# Mutating an antibody Fv against a GreA/GreB domain protein

The target is the transcription elongation factor GreA/GreB N-terminal domain-containing protein from Candidatus Daviesbacteria.

Target sequence: MDKLTQEKLKMWQGKLQKLEDEYKVIMLKRGEAIAMGDLSENAAFQMLDEDAGTYRVRIDEVKSIISKIEKGIK

Starting Fv, numbered sequentially along each chain: VH: QVQLVQSGAEVKKPGSSVKVSCKASGYTFTDDAISWVRQAPGQGLEYLGYIDPEDGTANYNEKFKGRVTITADKSTSTAYMELSSLRSEDTAVYYCARGFLFDGLIIGLYVWGQGTMVTVSS VL: DVVMTQSPLSLPVTLGQPASISCRSSQSLLDSDGDNLLNWFQQRPGQSPRRLIYKGSNRVSGVPDRFSGSGSGTDFTLKISRVEAEDVGVYYCMQNLEVLLTFGQGTKLEIK

In silico complex, binder last:
Amino acid sequence: MDKLTQEKLKMWQGKLQKLEDEYKVIMLKRGEAIAMGDLSENAAFQMLDEDAGTYRVRIDEVKSIISKIEKGIK
Amino acid sequence: QVQLVQSGAEVKKPGSSVKVSCKASGYTFTDDAISWVRQAPGQGLEYLGYIDPEDGTANYNEKFKGRVTITADKSTSTAYMELSSLRSEDTAVYYCARGFLFDGLIIGLYVWGQGTMVTVSS
Amino acid sequence: DVVMTQSPLSLPVTLGQPASISCRSSQSLLDSDGDNLLNWFQQRPGQSPRRLIYKGSNRVSGVPDRFSGSGSGTDFTLKISRVEAEDVGVYYCMQNLEVLLTFGQGTKLEIK
Repeated sequence: MDKLTQEKLKMWQGKLQKLEDEYKVIMLKRGEAIAMGDLSENAAFQMLDEDAGTYRVRIDEVKSIISKIEKGIK
Repeated sequence: QVQLVQSGAEVKKPGSSVKVSCKASGYTFTDDAISWVRQAPGQGLEYLGYIDPEDGTANYNEKFKGRVTITADKSTSTAYMELSSLRSEDTAVYYCARGFLFDGLIIGLYVWGQGTMVTVSS
Repeated sequence: DVVMTQSPLSLPVTLGQPASISCRSSQSLLDSDGDNLLNWFQQRPGQSPRRLIYKGSNRVSGVPDRFSGSGSGTDFTLKISRVEAEDVGVYYCMQNLEVLLTFGQGTKLEIK
């Protein structure tokens, strides 16, 4: 793996780690909102659940990018 | 929460220019590209191009190259799209949207602004 | 340019009945990992588009499970198993295989 590819990989792995850390925080807060009551009417839960879903998709897309870099594919 | 908030509606005369803003909040502005997409009344979606806020590099749909300028201001977390030499067929809703930029390719368009109506009439 | 062709362009549906929208691309949307670089968007009247499906078949979290995407390569389908009133709007496919993003013409879903 050449130096440019290694630097690109490190950058995207950093982006992934940042997303995963933020996702973990969202999931902890979501768990607290679940503990507080009725999920169908809980505005805080609904906002956190939407955020979690957005992060899940973004994490999947960054993982796909990392996989392409590791395989040397575009 | 991640949001893209666009400037208000504009009414312009043919031959003039319009500059639409897209203010980002709730994330690190330089992490993603900002794309611009327009939609003429009753018509489909048309891609204009993107800006990479990290280095200020823009890429344009060749149909609009020479009339469109896409910029970003890191200090205000705001992207801009300017369209010059306006014609009646430029009447459209203009959207900004964010997505990942990888090797010049946009991945996502997973958050959209509310849209800005630009009306070009005499 | 990758040309995206949707059918039908107008889709009147009875509430509670299924709907199916076709999208065809002028070239394969498979990347080297076998992912289909095909997205589906919904635009409700007066609203911004929102993404429903990515990679051909992956539902965005928070999108109702009555929406599903299928197909591969050049032929893709968006299905709604039971149409609800809130599903009224225009549906677009979009490819992100190339730098220039291109959309299908849109399919206007209406309740008849």

All complexes here are computed models, so every binding outcome is a prediction rather than a measurement.

## Step 1: light-chain S32Q

Problem. Light-chain S32, in CDR-L1, rests against target I73. What does a longer polar side chain do here?

Solution. Predicted affinity is higher, and this design becomes the parent. Glutamine still meets target I73 and adds no partner, so the contacts alone do not explain the gain.

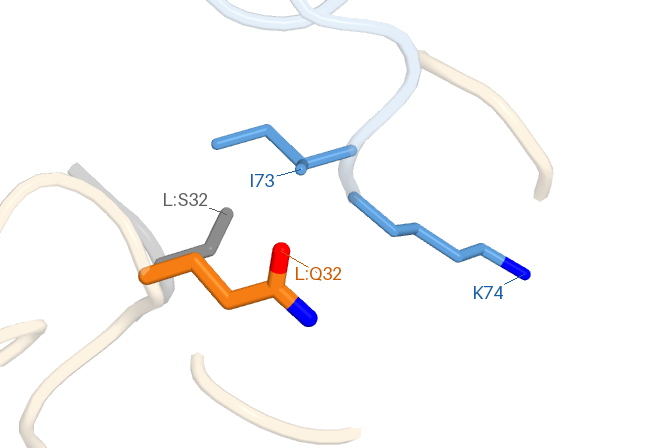
Light-chain S32Q beside target I73 and K74, with the old side chain gray, the new one orange and target residues blue. Throughout, dashed lines are the polar contacts of just the one model drawn; only those that persist from model to model count as bonds in the text.

## Step 2: heavy-chain F100M+D103E+Y110F

Problem. In heavy-chain CDR-H3, F100 touches target W12, R58, E61 and V62. Heavy-chain D103 forms a salt bridge with target K8 and meets K74, while heavy-chain Y110 lies against target R58. How do these mutations fare together?

Solution. They bring a predicted gain and are carried forward. Methionine keeps target E61 and V62, glutamate keeps the K8 bridge, and phenylalanine reaches T54 as well as R58. Light-chain Q32 gains a hydrogen bond to the target K74 backbone, while light-chain D33 trades its bridge to target K68 for simple contact. Packing may improve, but no single mutation can take the credit.

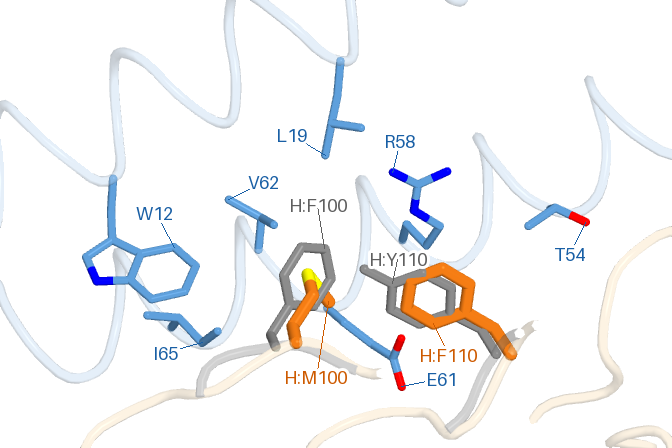
Heavy-chain F100M+Y110F among target W12, T54, R58, E61 and V62.

## Step 3: light-chain Q32S

Problem. Light-chain Q32 now touches target I73 and hydrogen-bonds to the K74 backbone. What happens when serine returns?

Solution. Predicted affinity is lower, so glutamine stays. Serine only grazes both target residues, suggesting that the longer side chain reaches the target's tail more easily.

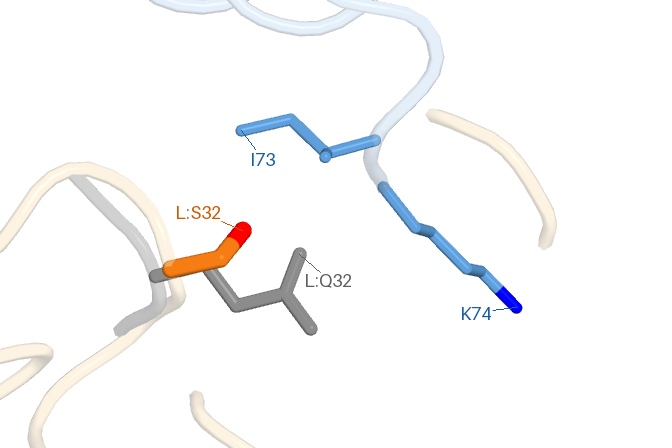
Light-chain Q32S beside target I73 and K74.

## Step 4: heavy-chain M100W and light-chain Y54I+S61Q

Problem. Heavy-chain M100 touches target E61 and V62. Light-chain Y54, in the framework, lies across target V57, D60 and E61 and hydrogen-bonds to D60. Light-chain S61, in CDR-L2, meets target G53. What follows from replacing all three?

Solution. The predicted loss is large, and the parent stands. The model cannot place the binder reliably, leaving no contacts to read. Crowding by tryptophan and removal of the tyrosine are plausible causes, but neither is isolated.

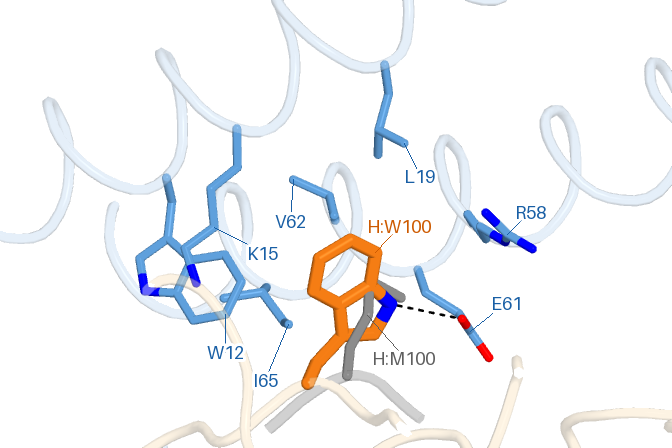
Heavy-chain M100W with target W12, R58, E61, V62 and I65.

## Step 5: heavy-chain F102L+F110L and light-chain V60I

Problem. Heavy-chain F102, in CDR-H3, sits against target W12, I65 and I69, and heavy-chain F110 against target T54 and R58. Light-chain V60, in CDR-L2, touches target V57. How do other hydrophobic side chains compare?

Solution. Predicted affinity is far lower, and the mutations are dropped. No dependable binding geometry emerges. Leucine may be unable to replace the broad face of one or both rings, though the effects cannot be separated.

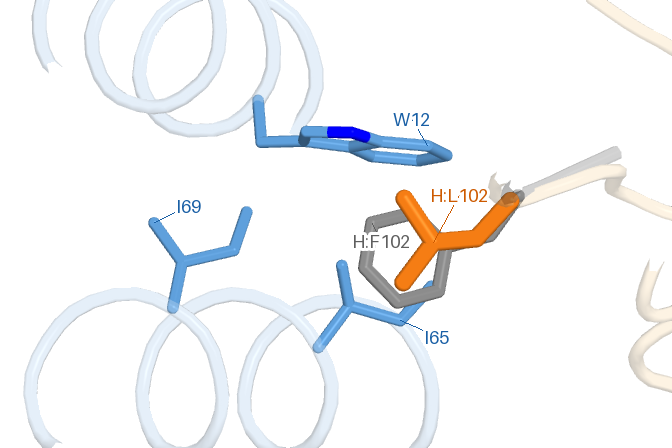
Heavy-chain F102L with target W12, I65 and I69.

## Step 6: light-chain L30V

Problem. Light-chain L30, in CDR-L1, has no lasting contact with the target. What does shortening it do?

Solution. Predicted affinity is essentially unchanged, and the parent is kept. Valine makes no lasting contact either, which probably explains the indifference.

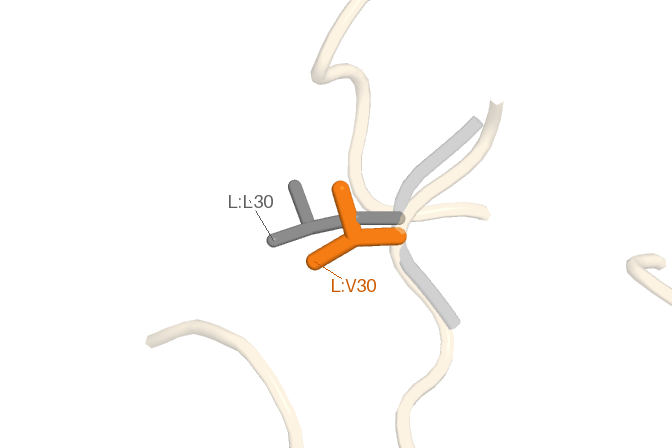
Light-chain L30V, with no target residue near enough to draw.

## Step 7: light-chain Y54D

Problem. Light-chain Y54 covers target V57, D60 and E61, with a hydrogen bond to D60. How does aspartate fare in its place?

Solution. A large predicted loss leaves tyrosine in the parent. The modelled pose is uncertain, but chemistry suggests a reason: aspartate removes the ring's packing surface and puts a negative charge beside two target carboxylates.

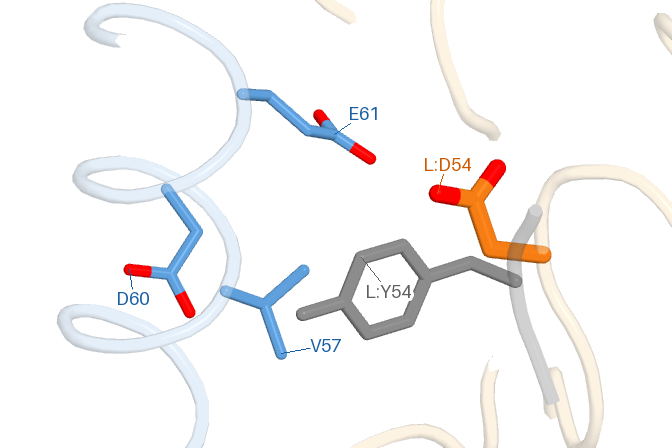
Light-chain Y54D with target V57, D60 and E61.

## Step 8: heavy-chain M100I and light-chain L30V+D35E

Problem. Heavy-chain M100 touches target E61 and V62. In light-chain CDR-L1, L30 has no regular partner and D35 only brushes target S64. What is the combined effect?

Solution. Predicted affinity rises, and all three mutations enter the parent. Isoleucine lies against target W12 and R58, while neither new light-chain residue holds a target contact. Since light-chain L30V was neutral alone, a better fit of the branched isoleucine is a reasonable inference, although light-chain D35E may contribute.

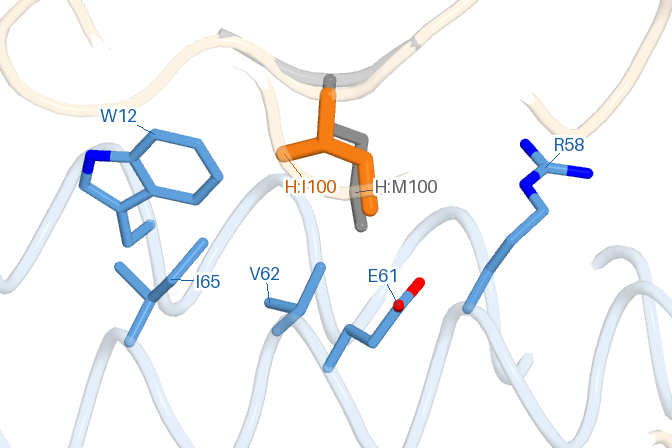
Heavy-chain M100I among target W12, R58, E61, V62 and I65.

## Step 9: heavy-chain F102M+E103D and light-chain S61N

Problem. Heavy-chain F102 contacts target W12, I65 and I69, heavy-chain E103 pairs with target K8, and light-chain S61 meets target G53. Each mutation preserves hydrophobic, acidic or polar character. What results?

Solution. The parent stays, because predicted affinity drops sharply. The complex is too uncertain to interpret. Loss of the aromatic ring, shared with step 5, is a suspect, but the other mutations could matter too.

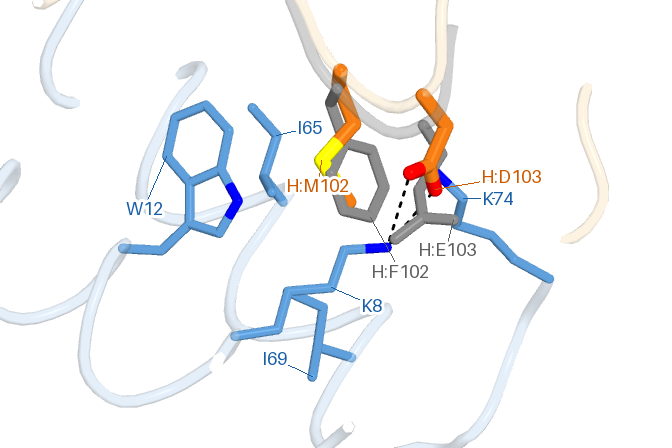
Heavy-chain F102M+E103D with target K8, W12, I65, I69 and K74.

## Step 10: heavy-chain L101P+F110Y and light-chain Q32S

Problem. Heavy-chain L101, in CDR-H3, grazes target W12, and heavy-chain F110 touches target T54 and R58. Light-chain Q32 engages target I73 and the K74 backbone. Which way does this combination move the prediction?

Solution. It gives a predicted loss and is set aside. Proline still grazes target W12, serine keeps glutamine's contacts, and tyrosine adds a hydrogen bond to target R58. However, heavy-chain I100 loses target R58. That lost packing may matter, as may the serine, which was unfavorable alone.

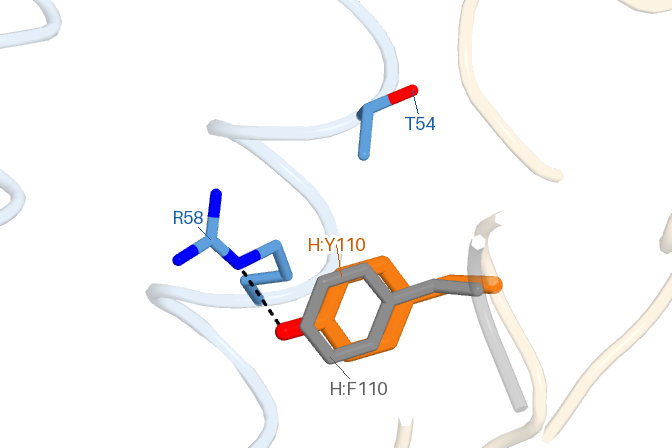
Heavy-chain F110Y beside target T54 and R58.

## Step 11: heavy-chain I100T+F110Y and light-chain S61R

Problem. Heavy-chain I100 touches target W12 and R58, heavy-chain F110 touches target T54 and R58, and light-chain S61 meets target G53. What do more polar replacements do?

Solution. Predicted affinity falls, and the parent is retained. Threonine keeps only target W12, while tyrosine keeps both partners. Arginine still meets target G53 and hydrogen-bonds to Y23, but approaches the positive target R30. Heavy-chain D32 gains a salt bridge to target R58, and heavy-chain I107 loses target I65. Reduced packing and charge repulsion may outweigh the new polar bonds.

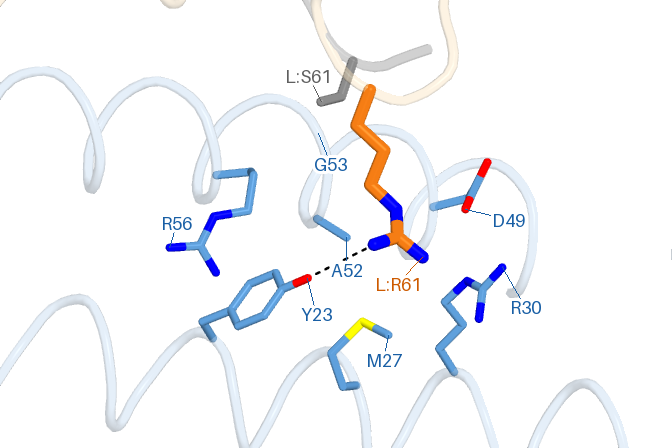
Light-chain S61R with target Y23, R30, G53 and R56.

## Step 12: heavy-chain R98D+L101Y+F102L

Problem. Heavy-chain R98, in CDR-H3, sits near the like-charged target R58. Heavy-chain L101 brushes target W12, and heavy-chain F102 covers target W12, I65 and I69. How does a charge reversal fare alongside the other two mutations?

Solution. The result is a large predicted loss, and nothing is kept. Aspartate does bridge to target R58, but tyrosine finds no stable partner, and leucine meets target M11 and W12, leaving I65 and I69. Heavy-chain V2 and T28 gain hydrogen bonds to target D51 and E22, respectively, while light-chain Q32 and D33 lose their links to target I73, K74 and K71. The binder appears to shift, perhaps for want of the phenylalanine. The charge reversal's own effect remains unknown.

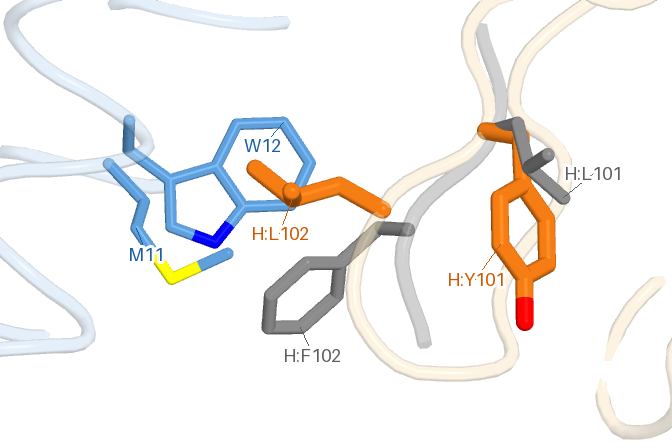
Heavy-chain L101Y+F102L near target M11 and W12, with the old binder laid onto the new pose.

## Step 13: light-chain D33S

Problem. Light-chain D33, in CDR-L1, touches target K68 and forms a salt bridge with K71. What happens without its charge?

Solution. Predicted affinity holds about level, and the parent keeps aspartate. Serine only skims target K68 and I73, and heavy-chain Q1 loses target M47. The salt bridge seems to add little, perhaps because water competes for these charges.

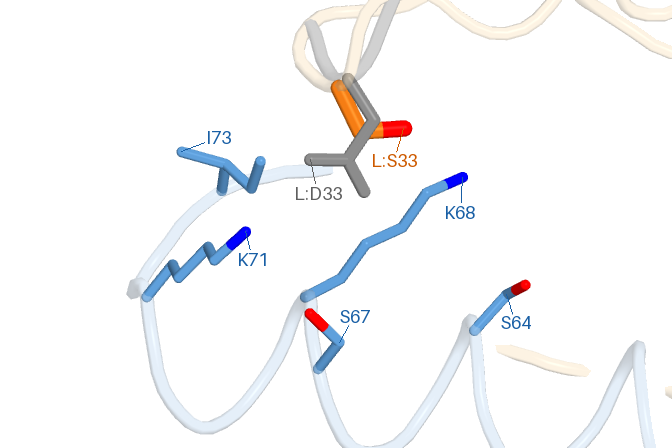
Light-chain D33S with target K68, K71 and I73.

## Step 14: heavy-chain I100F+F110Y and light-chain Q32S

Problem. Heavy-chain I100 meets target W12 and R58, heavy-chain F110 meets target T54 and R58, and light-chain Q32 engages target I73 and K74. What does restoring these starting residues do?

Solution. Predicted affinity is much lower, so the parent stands. Phenylalanine touches target W12, R58, E61 and V62, tyrosine loses target T54, and serine keeps glutamine's contacts. Heavy-chain Q1 loses target M47. Step 10 shares two of these mutations and costs less, suggesting that the ring at heavy-chain 100 fits poorly despite touching more residues.

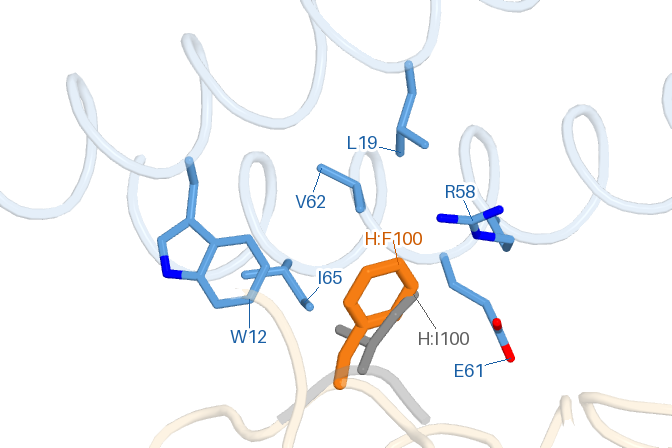
Heavy-chain I100F among target W12, R58, E61 and V62.

## Step 15: heavy-chain F110Y and light-chain Q32S+V60I

Problem. Heavy-chain F110 lies against target T54 and R58, light-chain Q32 engages target I73 and K74, and light-chain V60 touches target V57. How does this set compare with the parent?

Solution. It yields a predicted loss and is discarded. Tyrosine keeps its partners and hydrogen-bonds to target R58, and isoleucine keeps target V57. Serine holds the target K74 backbone but loses I73. Given step 3, serine could account for the decline, so the tyrosine is not necessarily harmful.

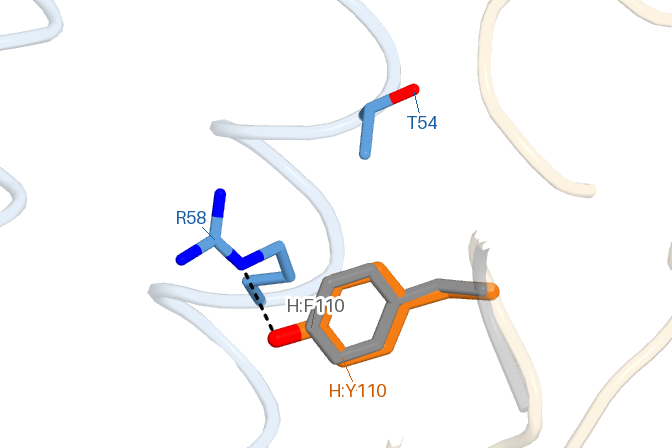
Heavy-chain F110Y with target T54 and R58.

## Step 16: heavy-chain F102V

Problem. Heavy-chain F102 spans target W12, I65 and I69. What does valine alone do here?

Solution. Predicted affinity falls steeply, and phenylalanine stays. The model finds no trustworthy placement for the binder. Valine is probably too small to span this hydrophobic patch, and the result supports the suspicion that losing the ring also hurts in steps 5, 9 and 12.

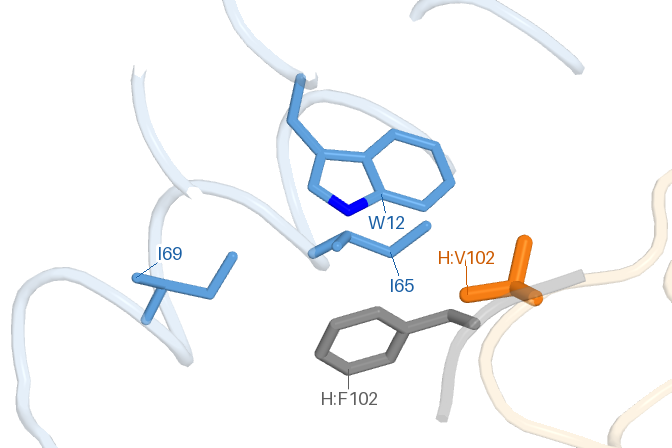
Heavy-chain F102V with target W12, I65 and I69.

## The final design

The best design comes from step 8, with predicted affinity far higher than at the start and a confidently modelled interface. It carries heavy-chain F100I+D103E+Y110F and light-chain L30V+S32Q+D35E.

Final sequence: VH: QVQLVQSGAEVKKPGSSVKVSCKASGYTFTDDAISWVRQAPGQGLEYLGYIDPEDGTANYNEKFKGRVTITADKSTSTAYMELSSLRSEDTAVYYCARGILFEGLIIGLFVWGQGTMVTVSS VL: DVVMTQSPLSLPVTLGQPASISCRSSQSLVDQDGENLLNWFQQRPGQSPRRLIYKGSNRVSGVPDRFSGSGSGTDFTLKISRVEAEDVGVYYCMQNLEVLLTFGQGTKLEIK

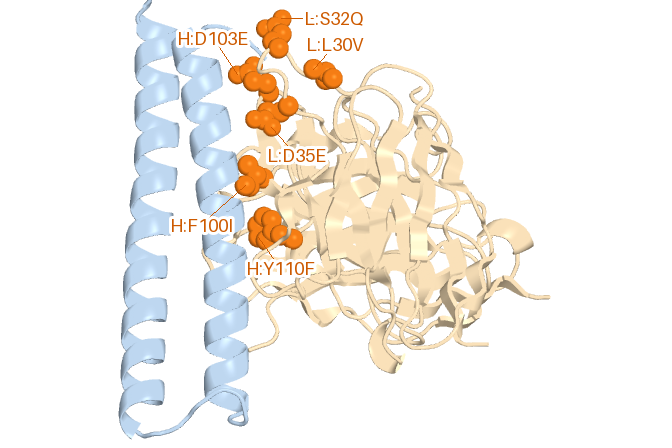
The final complex, with the target pale blue, the binder pale orange and side chains that differ from the start as orange spheres.

## What this target wants from a binder

The predictions most clearly favor two aromatic anchors: heavy-chain F102 on target W12, I65 and I69, and light-chain Y54 on target V57 and D60, hydrogen-bonded to the latter. Every design replacing either shows a large predicted loss. Single mutations also favor glutamine over serine at light-chain 32, beside the target's tail.

On the weaker evidence of combined mutations, the predictions favor a medium-sized hydrophobic residue, especially isoleucine, at heavy-chain 100 against target W12 and R58, and phenylalanine at heavy-chain 110 against target T54 and R58.

Complementary charges surround this core. Heavy-chain D31 and E103 pair with target K18 and K8, and light-chain D31, R51 and K55 with target K68, E61 and D60, respectively. Their individual worth is untested, and the bridge from light-chain D33 to target K71 appears dispensable.

The predictions argue against shrinking either anchor or placing an acid beside target D60 and E61, and more tentatively against aromatic or polar residues at heavy-chain 100. They favor preserving the hydrophobic fit over adding hydrogen bonds or salt bridges at its expense.